# Fitting a helical minibinder to an SCP2 domain

A surface that mixes oily and charged side chains poses a chemical problem: a binder must cover the nonpolar groups without stranding the charges beside them. The site studied here, on an SCP2 domain-containing protein from Chloroflexota, set leucines, methionines and a valine among lysines, an arginine and a glutamate. All structures and outcomes below were predicted by computation, and none was tested by experiment.

Target sequence: MKFEYYSREWCEEAQKRLNGDPDHLVAARNLIGTFCFRLYDCPDGTDRIAYWKFDKGKCLNVSWEARPAPWKEIRELPFDKEATIGRTSAPFDMFLALNKGEIGILELLRDPKYKIEGSKVEAMKQMKGLNSWNRVCMGIPIEE

Starting binder, 79 residues: PTEGQRRRVEAVRAAMKRILQAKANRLAAIINAVEEDKSLSPEERKRYGKILERMVDALFAEMNEIFRKAQEIIDGILQ

Computed backbone of the complex, before any changes:
Amino acid sequence: MKFEYYSREWCEEAQKRLNGDPDHLVAARNLIGTFCFRLYDCPDGTDRIAYWKFDKGKCLNVSWEARPAPWKEIRELPFDKEATIGRTSAPFDMFLALNKGEIGILELLRDPKYKIEGSKVEAMKQMKGLNSWNRVCMGIPIEE
Amino acid sequence: PTEGQRRRVEAVRAAMKRILQAKANRLAAIINAVEEDKSLSPEERKRYGKILERMVDALFAEMNEIFRKAQEIIDGILQ
Repeated sequence: MKFEYYSREWCEEAQKRLNGDPDHLVAARNLIGTFCFRLYDCPDGTDRIAYWKFDKGKCLNVSWEARPAPWKEIRELPFDKEATIGRTSAPFDMFLALNKGEIGILELLRDPKYKIEGSKVEAMKQMKGLNSWNRVCMGIPIEE
Repeated sequence: PTEGQRRRVEAVRAAMKRILQAKANRLAAIINAVEEDKSLSPEERKRYGKILERMVDALFAEMNEIFRKAQEIIDGILQ
């Protein structure tokens, strides 16, 4: 079964795979907290926002919402450092290219359209968990 | 671009990724070691926290410089 990248169903499949992957749960034992992703200009004409809540690598909850682009409220939403450890925002195509391995995170660090908000030290602390999360997501078959 | 140009670009990108990943892994290990050290006083944790912030900022600056140099090399290959 193939999923549309970052659909509600894709996020639910990601949660299922994260929670059922013993290697991930070991690698991500320091992954604690809530992360936010905002994806702009998705192919169906929407913007999307998702919140991923982790406890030691286990994804306790993933919320997902989409509305017609431009979804002004989420594009202008202030970063809430007390509710989330970090927030990443970018055009859908950029997230998709990264998930497919067509670009690397290093190219993204220089692109102003790829915004990372939150503590850099906390992100480095949790790097093994974040890499493991990405590995699991990259294994989900997606529609071209 | 020619196949030779593509191979050379790939080699530059692979070398860059290896170097930056090694540096990131080392810093992540230091951060986790400080976090897990139960013998640190609150004052020591605050002081090491500031040092770690500076080390992360220095790493990001170094990554940007390495990326810039790699891009210059790639641009030269593709001319």

The binder presented two helices to this helical site. Each round made one change to the best binder so far, called the parent.

## The methionines and their surroundings

Round 1 introduced A28F, and the binder was predicted to bind the target less readily. In helix 1, A28 had only grazed target M124 and M127. With phenylalanine there, no reliable bound arrangement emerged, perhaps because the rigid ring did not fit the space. The parent was kept.

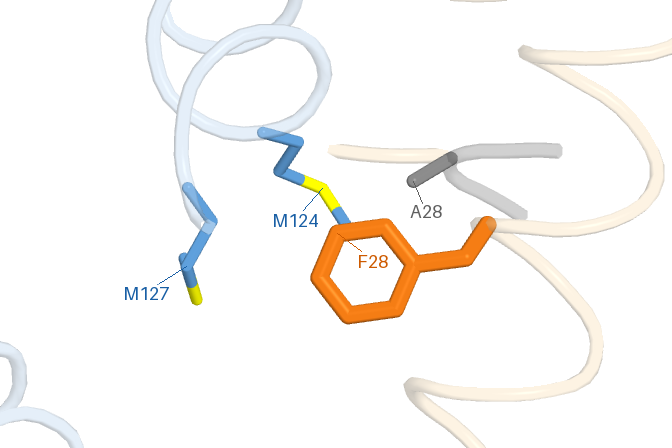
A28F near target M124 and M127, with the old side chain in gray, the new one in orange and target residues in blue. Here and below, any dashes link polar atoms that lie close in one sampled model; only those that persist from model to model count as bonds in the text.

In round 2, D57Y disfavored binding in the model. D57, in helix 2, had formed a salt bridge with target K120, and the variant could not be placed with confidence. Losing the negative charge, adding a bulky ring, or both may have been responsible. Aspartate stayed.

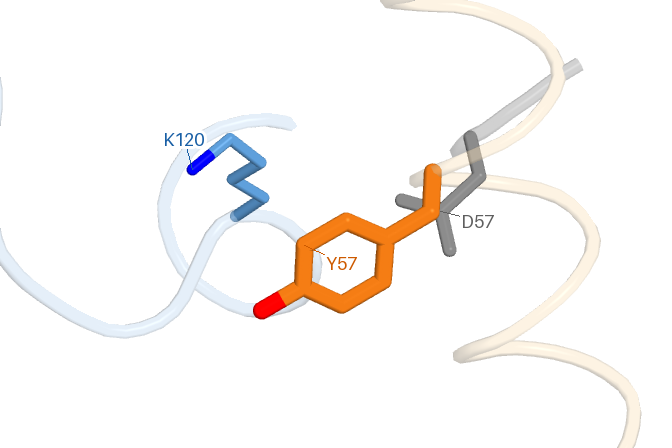
D57Y beside target K120.

For the M16Q variant of round 3, the predicted strength of binding held about level. Neither side chain at this helix 1 position kept steady contact with the target. Elsewhere, binder N64 gained a hydrogen bond to target R110, but the change was not adopted.

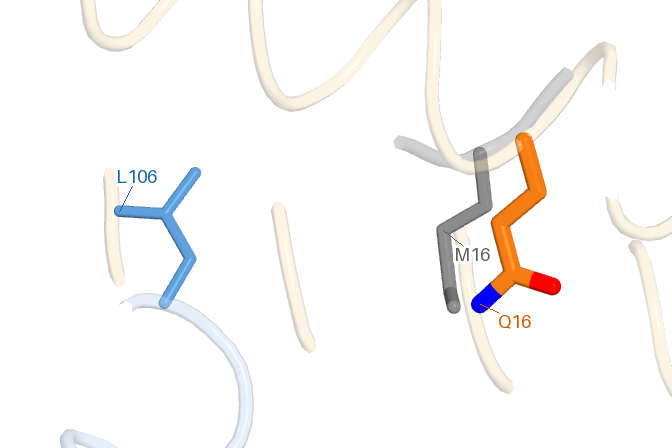
M16Q with target L106.

## The lysines and the arginine

With F60I in round 4, the binder was predicted to bind more readily. F60, in helix 2, had rested against target K120; isoleucine reached both K120 and R110, while binder N64 gained a hydrogen bond to R110. Lysine and arginine carry their charges on long hydrocarbon stems, which a compact nonpolar group may have suited better than a ring. This variant became the parent.

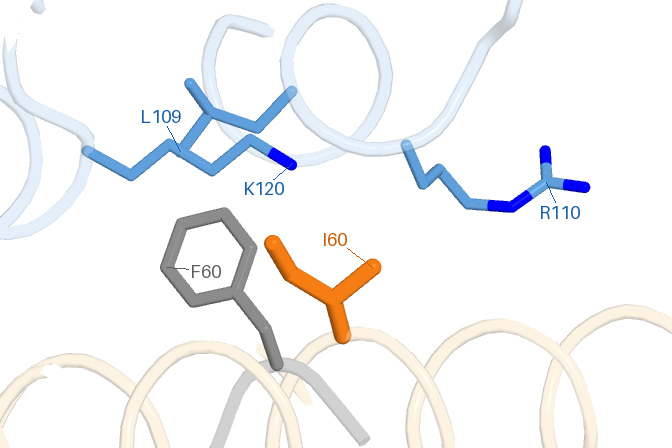
F60I among target L109, R110 and K120.

Applied in round 5, E35V strongly disfavored predicted binding. E35, in helix 1, had lain along target K125 and formed a salt bridge with it. Short, uncharged valine could not supply that pairing, a likely reason the model found no convincing complex. Glutamate was retained.

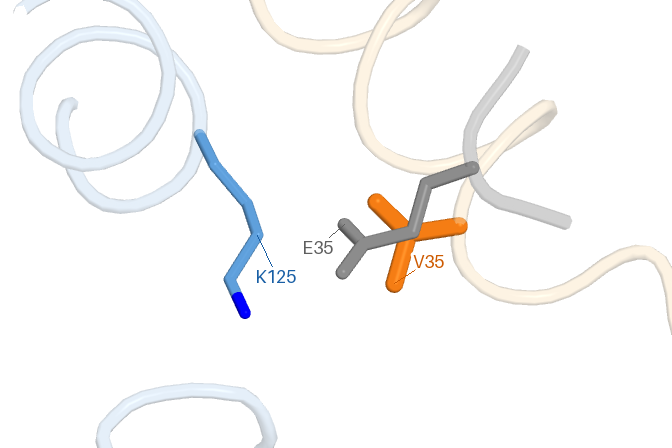
E35V beside target K125.

For N64D in round 6, the computed strength of binding fell. N64, in helix 2, had touched target R110 and hydrogen-bonded to it. Aspartate kept the contact and formed a salt bridge, but binder I60 lost touch with R110. An exposed salt bridge competes with water and may not have repaid the rearrangement. The change was dropped.

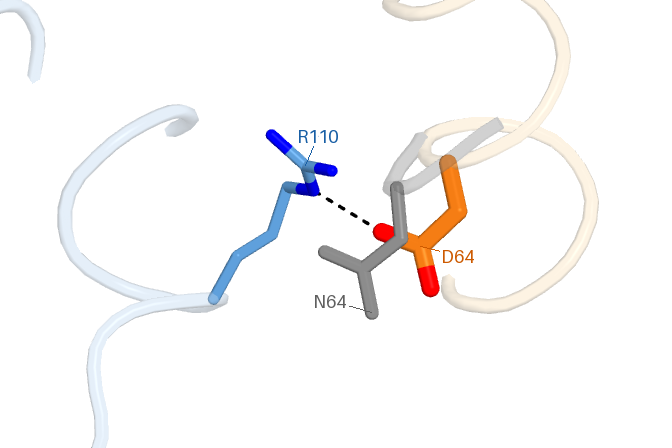
N64D beside target R110.

## Around target L106 and R110

Carrying L20N in round 7, the binder was expected to bind more readily. In the parent, this helix 1 leucine only brushed target L106, and asparagine did the same, while binder I60 lost its contact with target R110. The contacts did not explain the gain. N20 joined I60 in the new parent.

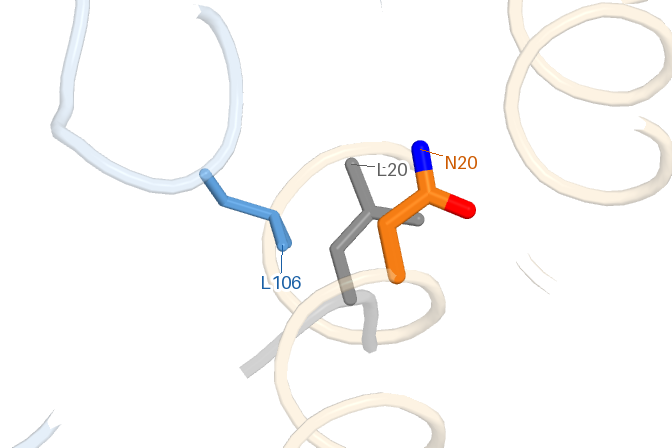
L20N near target L106.

In round 8, F67W was roughly neutral for predicted binding. Both rings, in helix 2, lay against target R110. Binder I60 regained contact with that arginine as binder M63 lost it, so the larger ring seemed only to redistribute the packing. The parent stood.

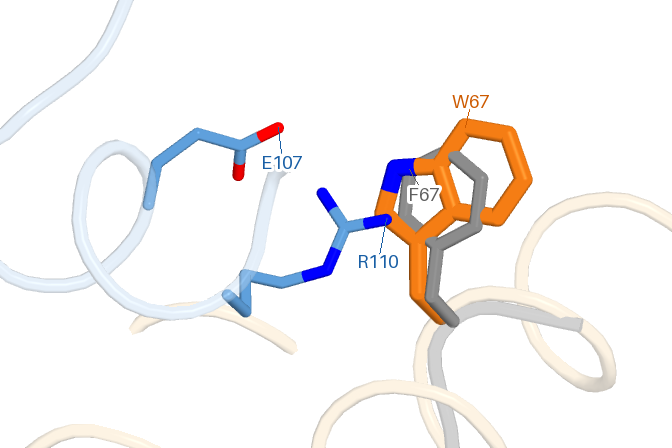
F67W with target E107 and R110.

## The face toward target K120 and M124

Round 9 restored phenylalanine with I60F, and the modelled strength of binding shrank. I60 had touched only target K120, whereas the ring reached L109, R110, K120 and M124. Binder K17 also met target E107, while binder N64 stopped packing against R110. Broader contact did not mean a better design, in agreement with round 4, and isoleucine stayed.

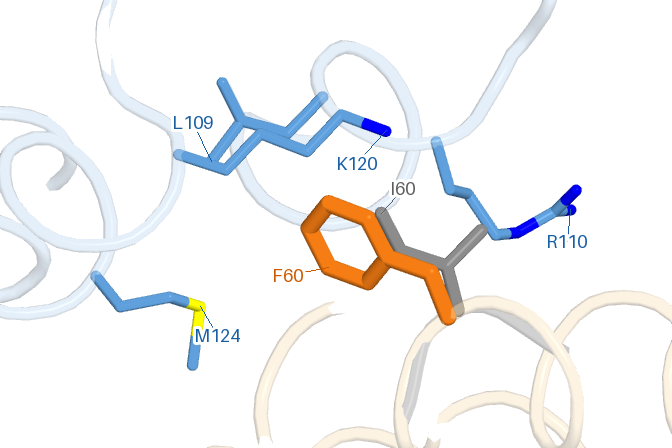
I60F among target L109, R110, K120 and M124.

With I60Q in round 10, the binder was predicted to bind less readily. Glutamine kept the contact with target K120 and added hydrogen bonds to that lysine and to the backbone of target L109. An amide must shed water to make such bonds, which may have cancelled their benefit. Isoleucine remained, apparently better suited than either an amide or a ring.

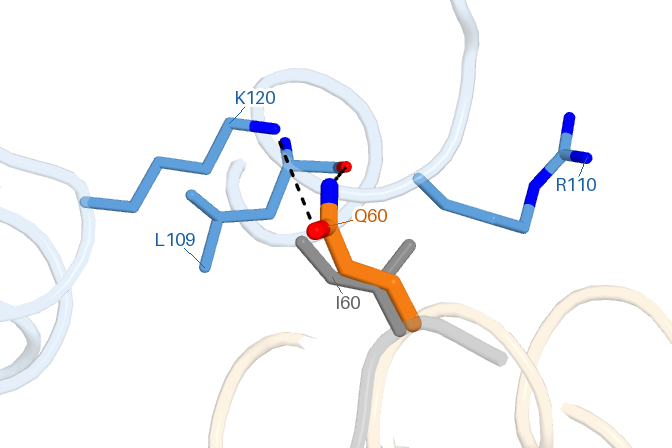
I60Q among target L109, R110 and K120.

Applied in round 11, I31W heavily disfavored binding in the model. I31, in helix 1, had nestled against target V121, M124 and K125. Tryptophan gave no dependable complex, probably because its double ring overfilled an already occupied space. It was discarded.

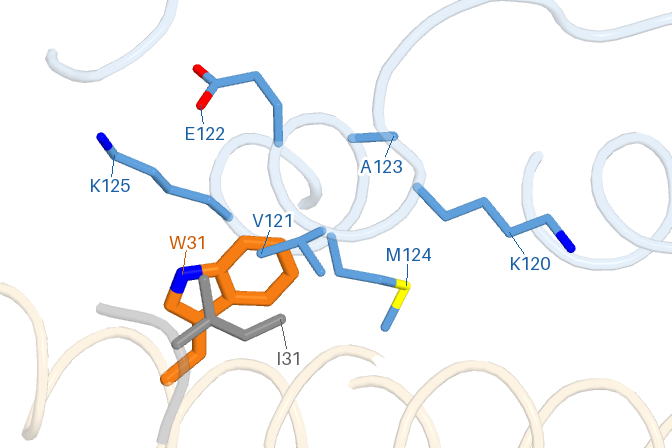
I31W beside the target stretch from K120 to K125.

For L59T in round 12, the predicted strength of binding dropped sharply. L59, in helix 2, had leaned on target M124, but the shorter, polar threonine made no lasting target contact. Binder I60 also lost target K120, and binder M63 lost target R110. Leucine was kept.

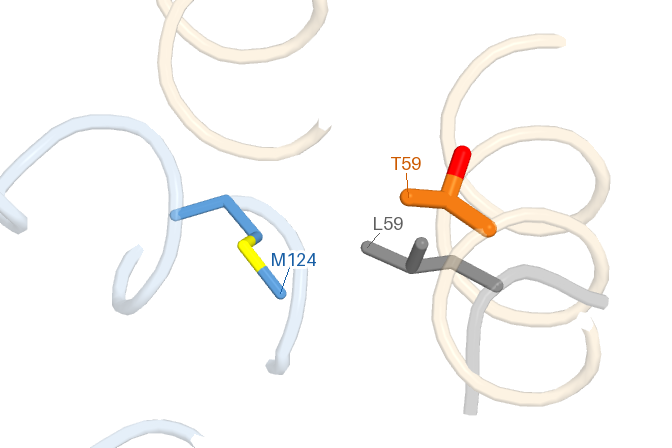
L59T near target M124.

With L59V in round 13, the binder was expected to bind far less readily, and the parent again stood. Valine likewise lost target M124, and binder M63 again parted from target R110. Valine resembles threonine in shape but has no hydroxyl, so polarity alone could not explain both results. Both probably lacked leucine's reach, and both branch at the beta carbon, which helices tolerate less well.

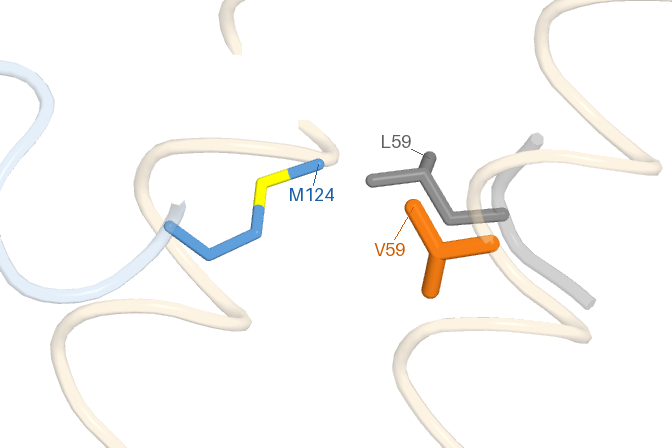
L59V near target M124.

In round 14, A28I strongly favored predicted binding. Alanine had scarcely reached target M124, whereas isoleucine settled against both M124 and M127. Read alongside round 1, this suggested a gap large enough for a branched aliphatic group but unsuited to an aromatic ring. The change was carried into the new parent.

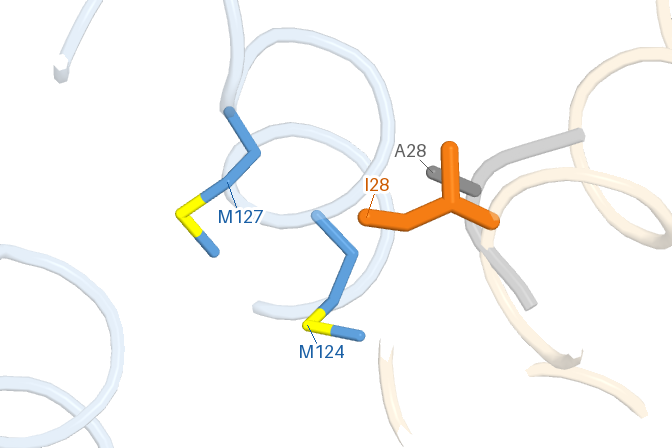
A28I beside target M124 and M127.

## The L106 and R110 side of the site

For Q21E in round 15, the computed strength of binding remained about the same. Glutamine and glutamate at this helix 1 position both just skimmed target L106, and the new charge found no partner. The parent was unchanged.

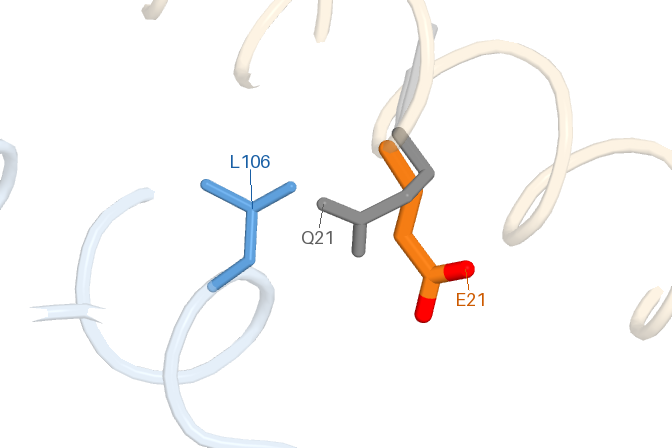
Q21E near target L106.

With N64G in round 16, the binder was predicted to bind much less readily. Glycine gave up the hydrogen bond and nearly all contact with target R110. Binder I60 picked up contact with R110, but binder L27 lost target M124. Glycine's flexibility may also have loosened helix 2. Asparagine stayed, its neutral amide having fared better than either replacement.

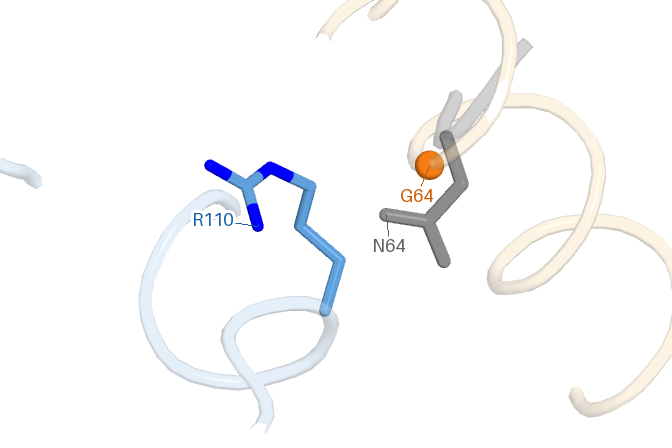
N64G near target R110.

## What the site asked of a binder

The best design was the round 14 variant, combining F60I, L20N and A28I. It had a confidently modelled interface and was predicted to bind far better than the starting binder.

Final sequence: PTEGQRRRVEAVRAAMKRINQAKANRLIAIINAVEEDKSLSPEERKRYGKILERMVDALIAEMNEIFRKAQEIIDGILQ

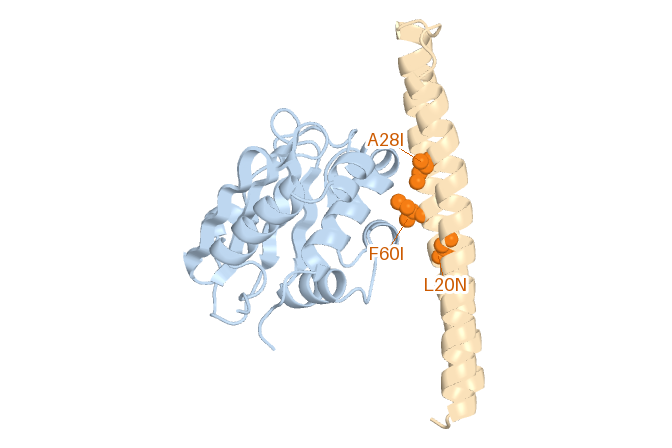
The final complex, with the target in pale blue, the binder in pale orange and side chains that differ from the start as orange spheres.

The predictions favored aliphatic side chains of the appropriate size around target V121, M124 and M127: isoleucine at binder positions 28 and 31, and leucine at 59. Binder L27 and V56 also covered target M124 but were never varied.

Around the target's positive charges, the predictions favored binder E35 paired with K125, isoleucine at 60 against K120, and asparagine at 64 hydrogen-bonded to R110. Either aromatic ring tried at binder position 67 served beside R110. Aspartate was preferred to tyrosine at 57, although its salt bridge was not seen in the final model, and asparagine was preferred to leucine at 20 for no evident reason.

The changes to avoid, by these predictions, were large rings at binder positions 28, 31, 57 and 60, glutamine at 60, shorter side chains at 59, valine at 35, and aspartate or glycine at 64. An added hydrogen bond or salt bridge did not by itself improve predicted binding; the largest gain came with closer nonpolar packing against the target's methionines.